# Side chains at the interface of a minibinder and a phage head morphogenesis protein

The target was a phage head morphogenesis protein from Burkholderiaceae, or possibly one domain of it.

Target sequence: MLLPNRLNQRIAEAIKQQIDNERDQADTMSSVWRERCEVARVAMFSDAERSVFISHVGERRGSAVAREMQSQAETLRTNAIFFLARKPS

The site was mostly helical. It ran along the target helix from R67 to A85, continued into the R86–P88 tail, and included the N-terminal region and D47.

The starting minibinder, 94 residues long: SKREIRRLYRRLKRLLRKIERKVKSGKSSLKELQKELKELFRIYLRLMVLLGLNAPPKPPSDEMYSQVDISRFKIPLTIIREQKKEIKREIRKQ

This is the structural model for those sequences.
Amino acid sequence: MLLPNRLNQRIAEAIKQQIDNERDQADTMSSVWRERCEVARVAMFSDAERSVFISHVGERRGSAVAREMQSQAETLRTNAIFFLARKPS
Amino acid sequence: SKREIRRLYRRLKRLLRKIERKVKSGKSSLKELQKELKELFRIYLRLMVLLGLNAPPKPPSDEMYSQVDISRFKIPLTIIREQKKEIKREIRKQ
């Protein structure tokens, strides 16, 4: 059973593991892969760090880019939560 | 609107408590709990959009809900309970 105050760390670990698993089949020289890695790093931040980073992206690259990055990061976090909740195979 | 936000928050709160009681009692089927979790997440994601807290994630697929295990059902519930606190704070700012 996960302790509530450790759950964000478990989410970040699950995201890292997912990205590591994807690396074996990815074109790691592609811009698509670089973007996925950037989104994953953002998804792994604490809530406060992620908010600050997304705000900076909005200032530098525009609000549409920031919103898309945040949506993709939240998707990775949601997928990690459901992965942690899966039954063992 | 503020009325829709308040209605959804009350529904989120009631549904979260209902699911938590059902998980604790152990008497509800896993399929019923998964269906209720899907509705819980739909309400939660809608509140995030209406309050501007985060850009919405891609909604979880039906397969993702079907894979949630009974022994680990508290994981998504804990996240919603923590987010409910943030949602309440944002509603008070409105």
């Amino acid at each position: 059973m996960l302790l509530p105050n450790r759950l964000n760390q478990r989410i970040a670990e699950a995201i890292k593991q997912q990205i590591d698993n994807e690396r074996d089949q990815a074109d790691t020289m592609s811009s698509v892969w670089r973007e996925r890695c950037e989104v994953a790093r953002v998804a792994m931040f604490s809530d406060a760090e992620r908010s600050v980073f997304i705000s900076h992206v909005g200032e530098r690259r525009g609000s549409a880019v920031a919103r898309e990055m945040q949506s993709q990061a939240e998707t990775l976090r949601t997928n990690a939560i459901f992965f942690l909740a899966r039954k063992p195979s | 609107s503020k009325r829709e936000i308040r209605r959804l928050y009350r529904r989120l709160k009631r549904l979260l408590r209902k699911i938590e009681r059902k998980v604790k009692s152990g008497k509800s089927s896993l399929k019923e709990l998964q269906k209720e979790l899907k509705e819980l997440f739909r309400i939660y994601l809608r509140l995030m959009v209406l309050l501007g807290l985060n850009a919405p994630p891609k909604p979880p697929s039906d397969e993702m809900y079907s894979q949630v295990d009974i022994s680990r059902f508290k994981i998504p519930l804990t996240i919603i309970r923590e987010q409910k606190k943030e949602i309440k704070r944002e509603i008070r700012k409105q």

Binder residues 54–60 formed a loop along that helix, helices 2 and 3 met target F82, the next loop followed the tail, and helix 4 lay against target L2, L7 and I81. All structures and binding outcomes here were computed from modeled complexes, not measured. Each candidate was built on and compared with the parent sequence, meaning the best design up to that point.

## The two loops and their flanking helices

The first candidate, L37I/N54S, changed a helix 2 leucine resting on target F82 and a loop asparagine hydrogen-bonded to target Q70. Predicted affinity decreased sharply. I37 only grazed F82, and S54 left Q70 to brush target E74. Either loss could have been responsible.

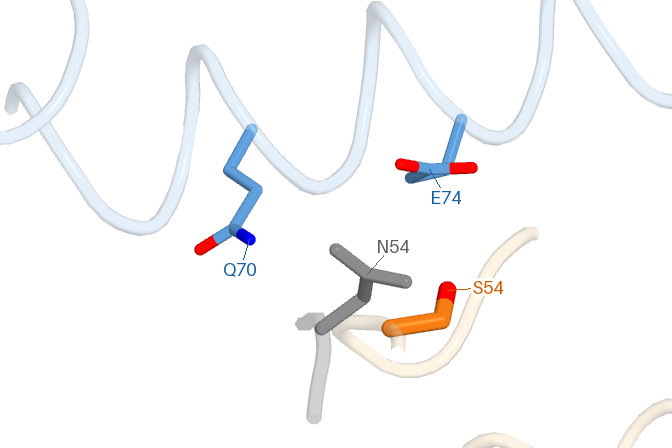
N54S near target Q70 and E74, with the old side chain gray, the new one orange and target residues blue. Each close-up shows one of several predicted models, with close polar atoms joined by dashes; the description keeps to bonds found in a majority of the models.

P60I/R72L replaced a proline lying on target T78 and F82, and an arginine that touched target A85 and P88 and bonded to the R86 backbone. It came out far behind in the prediction, and the binder could not be placed reliably. Loss of the proline's rigidity or the arginine's hydrogen bond may have contributed.

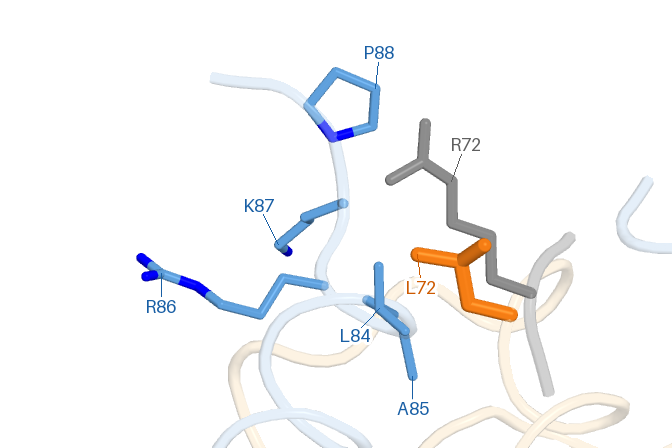
R72L, laid onto the parent's pose, beside target residues L84 to P88.

In binder helix 4, T78L changed a threonine that touched target L7. Predicted affinity stayed about level. The leucine met target L2 instead, apparently trading one nonpolar contact for another.

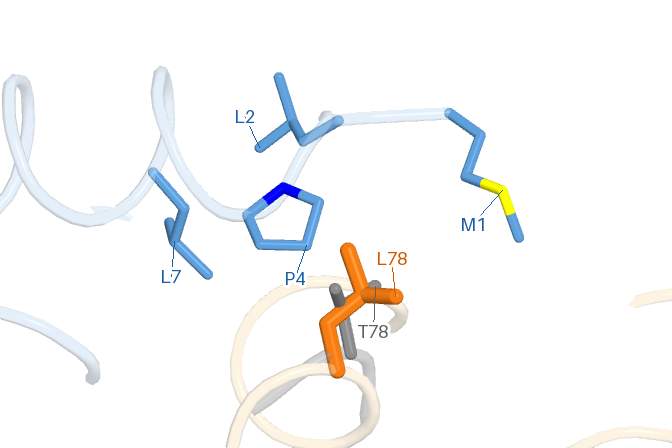
Binder T78L among target M1, L2, P4 and L7.

A55S/S66A altered a loop alanine against target R67 and S71, and a helix 3 serine with no lasting contact. The prediction hardly moved. S55 made backbone hydrogen bonds to both target residues, but binder P56 and P57 lost contacts, perhaps cancelling the gain. A66 remained uninvolved.

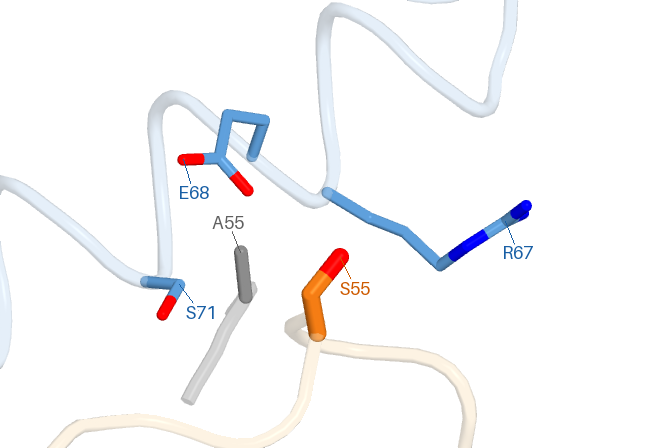
A55S near target R67, E68 and S71, with the old binder laid onto the new pose.

S71E put a charge on a binder loop position that had no regular target partner. It came out about even in the prediction, plausibly because the glutamate found no partner either.

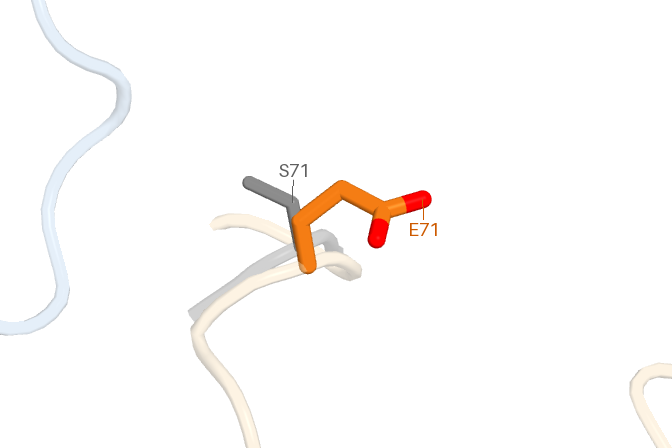
Binder S71E, with no target residue close enough to draw.

## Around target F82 and the tail

V68F/P76V changed a loop valine on target F82 and a helix 4 proline that skimmed target I81 and A85. There was a large decrease in predicted affinity. No dependable pose emerged, so contacts could not show which change was at fault.

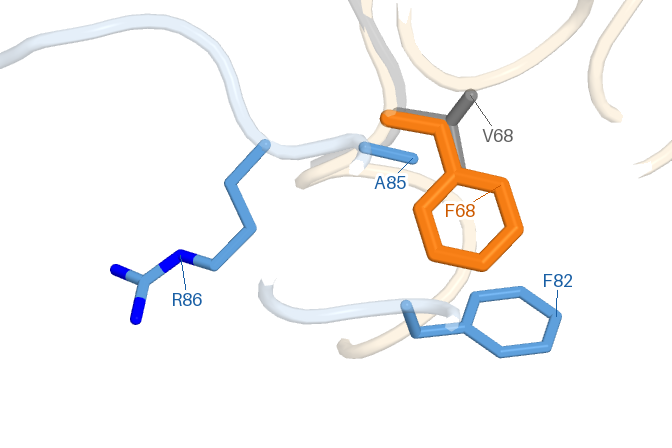
V68F, laid onto the parent's pose, near target F82, A85 and R86.

In P56N/Y65W, the proline's backbone had bonded to target S71 and the helix 3 tyrosine had leaned on target F82. This candidate fell far behind in the prediction. W65 still reached F82, but N56 disengaged and its neighbors lost packing, suggesting that the proline had helped shape the loop.

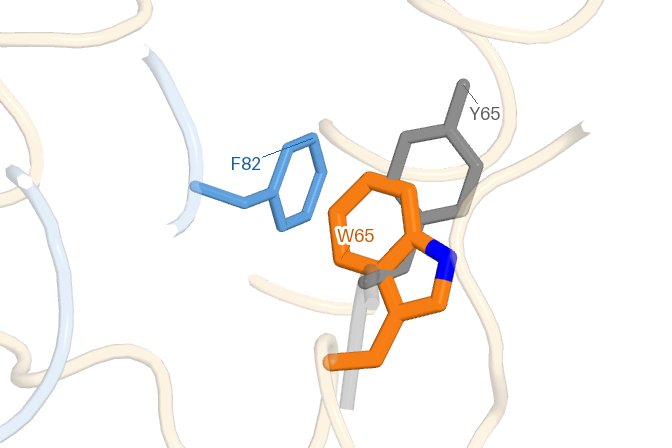
The Y65W change of this pair, beside target F82.

Y65W alone enlarged that same ring on target F82. Predicted affinity decreased, though less than for the pair. The tryptophan kept its contact, but the pose shifted and binder F41 came off F82. The bulkier ring probably forced a rearrangement that new contacts elsewhere did not repay.

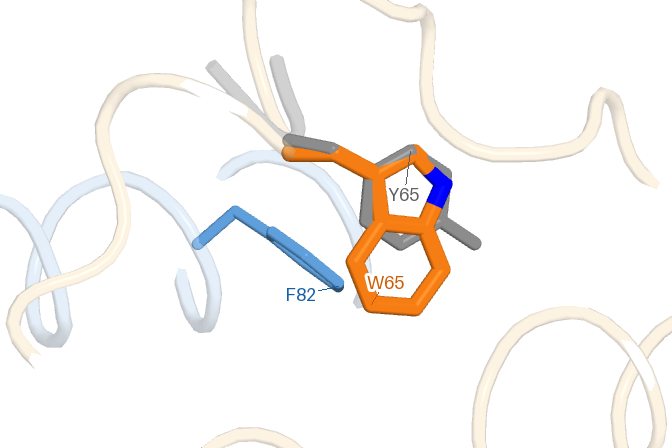
Y65W alone, beside target F82.

E82K reversed the charge of a helix 4 residue that only just reached target P4. Predicted affinity was essentially unchanged. The lysine formed a salt bridge with target D47, but exposed ion pairs often yield little, and loop contacts were reshuffled as well.

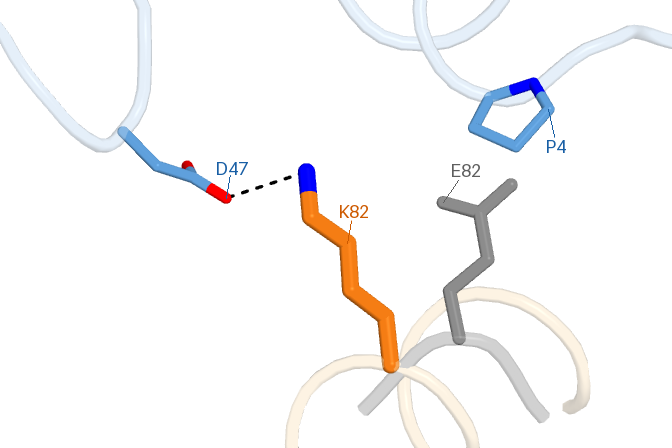
Binder E82K with target P4 and D47.

D69E/I75V lengthened a loop aspartate that touched target K87 and paired backbones with A85, and shortened a helix 4 isoleucine seated on target L2, L84 and A85. The pair came out behind in the prediction. E69 kept the backbone bond, whereas V75 made only glancing contacts and binder R72 lost its bond to target R86. An underfilled hydrophobic patch seemed likely, although I75V was not isolated.

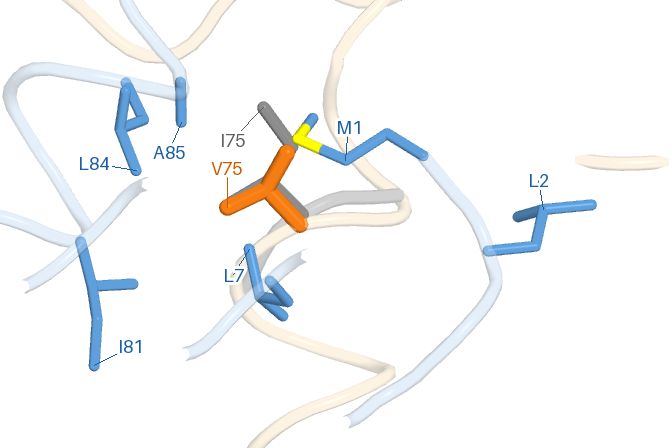
I75V among target L2, L7, I81, L84 and A85.

V68F by itself replaced the valine against target F82. Predicted affinity decreased steeply, again without a reliable pose. This change therefore sufficed for a loss like that of V68F/P76V, presumably because the ring had no room.

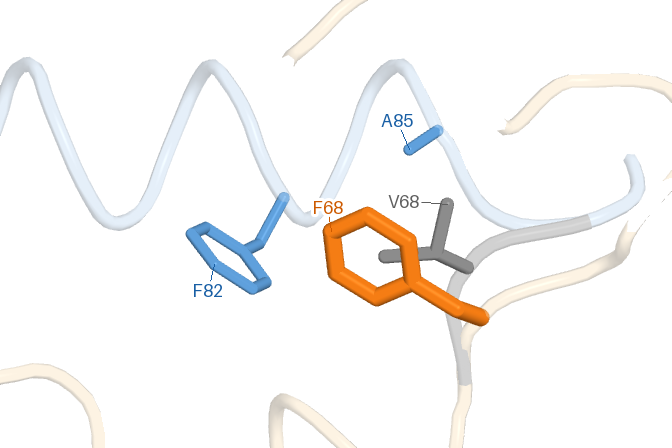
V68F alone, near target F82 and A85.

P60A/D69L removed the proline on target T78 and F82 together with the aspartate beside target A85 and K87. It trailed far behind in the prediction, and its placement was uncertain. Both candidates lacking P60 fared similarly, but each carried a second change.

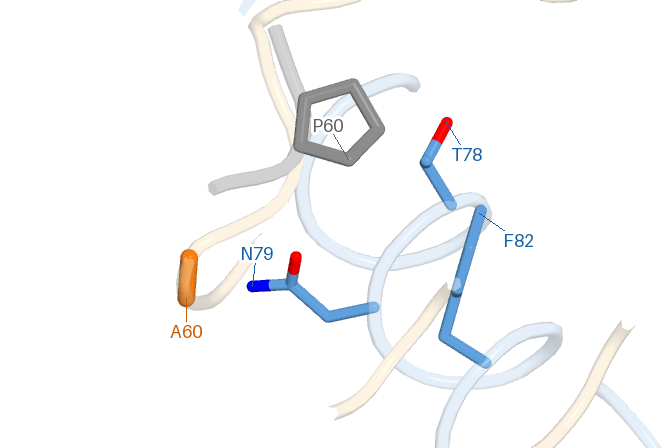
P60A, laid onto the parent's pose, near target T78, N79 and F82.

## Along the target helix from R67 to N79

L45F/M64Q changed a helix 2 leucine without persistent contacts and a helix 3 methionine lying on target N79 and F82. Predicted affinity increased, and this became the parent sequence. Q64 hydrogen-bonded to N79, while F45 had no stable partner. Binder I75 also reached target L7, and binder Q83 bonded to target D47. Pairing two amides was a plausible benefit, but neither change was tested alone.

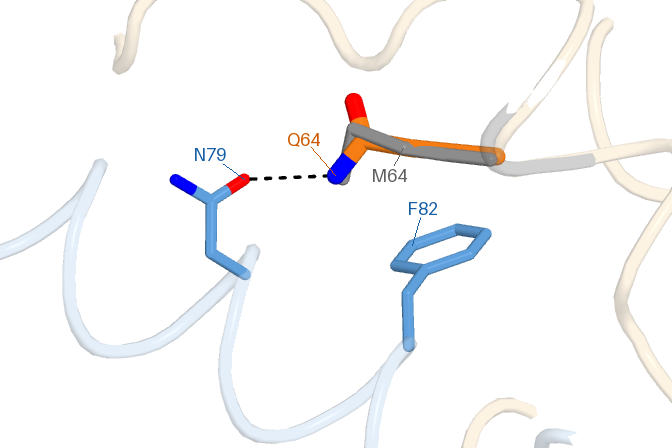
M64Q beside target N79 and F82.

On that background, A55H/P76M replaced the alanine against target R67 and S71 and the proline now touching target A85. The prediction put it far behind. H55 engaged S71 and M76 spread over target I81, F82 and A85, but binder I75 lost target L84 and A85, and binder R72 lost its bond to R86. The methionine may have displaced more valuable contacts.

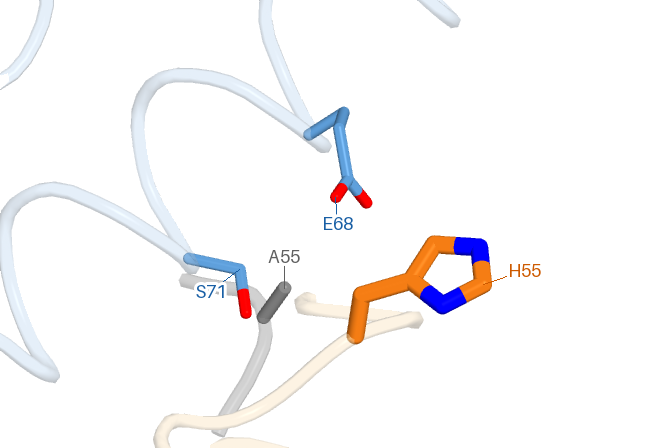
A55H near target E68 and S71, with the old binder laid onto the new pose.

P57H changed the loop proline over target E74 and T75. Predicted affinity held roughly steady. The histidine bonded to target E68 and, through its backbone, T75, but binder P56 and K58 lost backbone hydrogen bonds, apparently an even exchange.

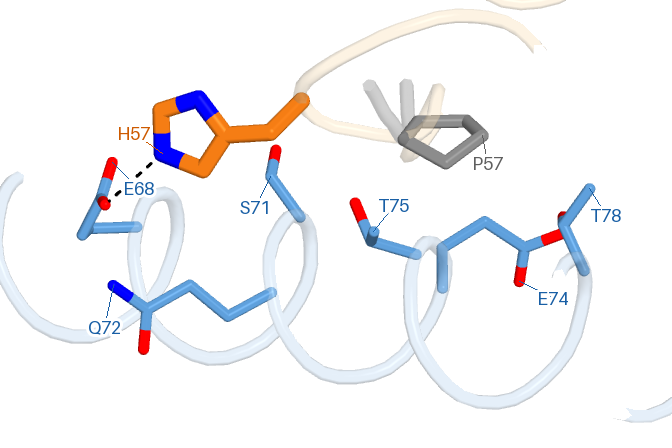
P57H with target E68, S71, Q72, E74 and T75.

N54S, now alone, shortened the asparagine bonded to target Q70. It came out ahead in the prediction and joined L45F/M64Q in the parent sequence. S54 stayed against Q70 and bonded to the target S71 backbone, while binder L37, F41 and Y44 gained contacts with target F82, T78 and E74, respectively. The smaller residue seemingly let helix 2 settle closer. This cast suspicion on L37I in the first candidate, although the background also differed.

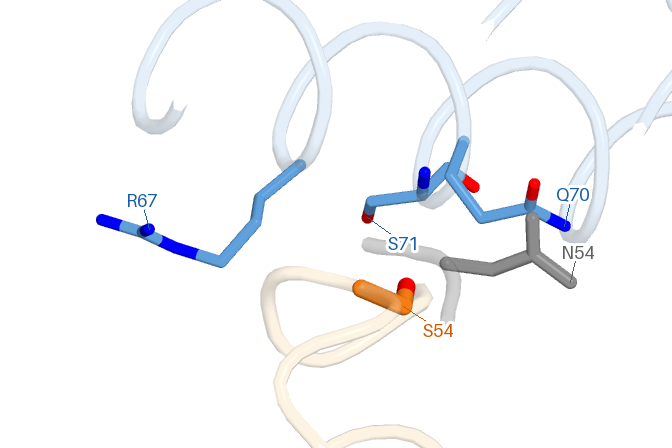
N54S near target R67, Q70 and S71, with the old binder laid onto the new pose.

A55L/P56S changed two residues whose backbones bonded to target S71, with A55 also touching and bonding to target R67. Predicted affinity decreased. S56 retained its bond, but L55 lost both of its own, and binder F41, F45 and M48 lost packing on target T78 or Q70. Extra bulk or a looser loop could have unseated helix 2.

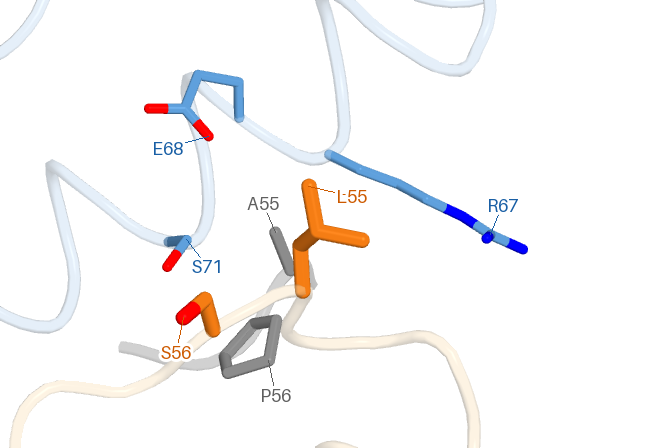
A55L/P56S beside target R67, E68 and S71.

A55D/Y65F charged that alanine by target R67 and S71 and removed the hydroxyl from the tyrosine on target F82. The candidate was about level with the parent sequence in the prediction. D55 kept the backbone bonds and added a salt bridge to R67, and F65 still met F82, suggesting that the hydroxyl was dispensable.

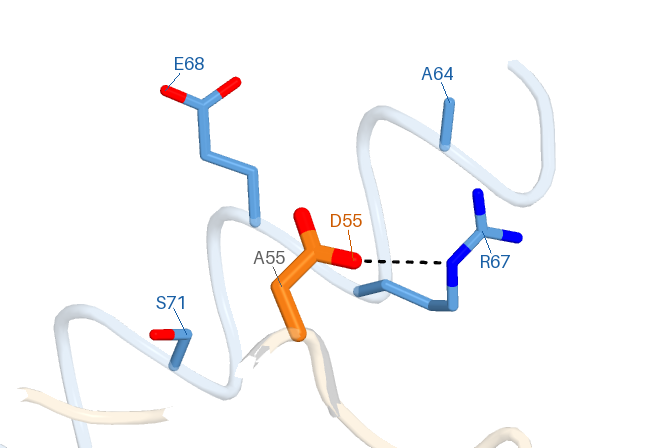
A55D with target A64, R67, E68 and S71.

## The whole interface

The best design was L45F/N54S/M64Q, which came out far ahead of the start in the prediction, with a confidently modeled interface.

Its sequence: SKREIRRLYRRLKRLLRKIERKVKSGKSSLKELQKELKELFRIYFRLMVLLGLSAPPKPPSDEQYSQVDISRFKIPLTIIREQKKEIKREIRKQ

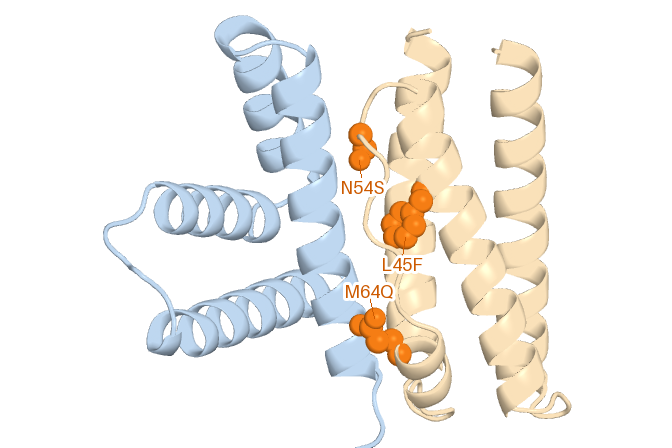
The final complex, with the target pale blue, the binder pale orange and the L45F/N54S/M64Q side chains as orange spheres.

The predictions favored a closely fitted nonpolar collar around target F82, made of binder L37, F41, P60, a six-membered aromatic ring at 65 and a compact valine at 68. They also favored isoleucine at binder 75, which shared the hydrophobic patch around target L7 with I79, while binder D69 and R72 held the backbone leading into the tail. Along the polar stretch of the target helix, the preferred binder had serine at 54, a loop that kept its backbone hydrogen bonds, and glutamine at 64 together with phenylalanine at 45, which finally lay on target E74 and T78.

The predictions argued against larger rings at binder 65 and 68. Less certainly, because the changes came in pairs, they disfavored bulk at 55, shortening I75, and replacing L37, R72 or the prolines at 56, 60 and 76. Candidates with added salt bridges to target D47 or R67 brought no clear predicted gain.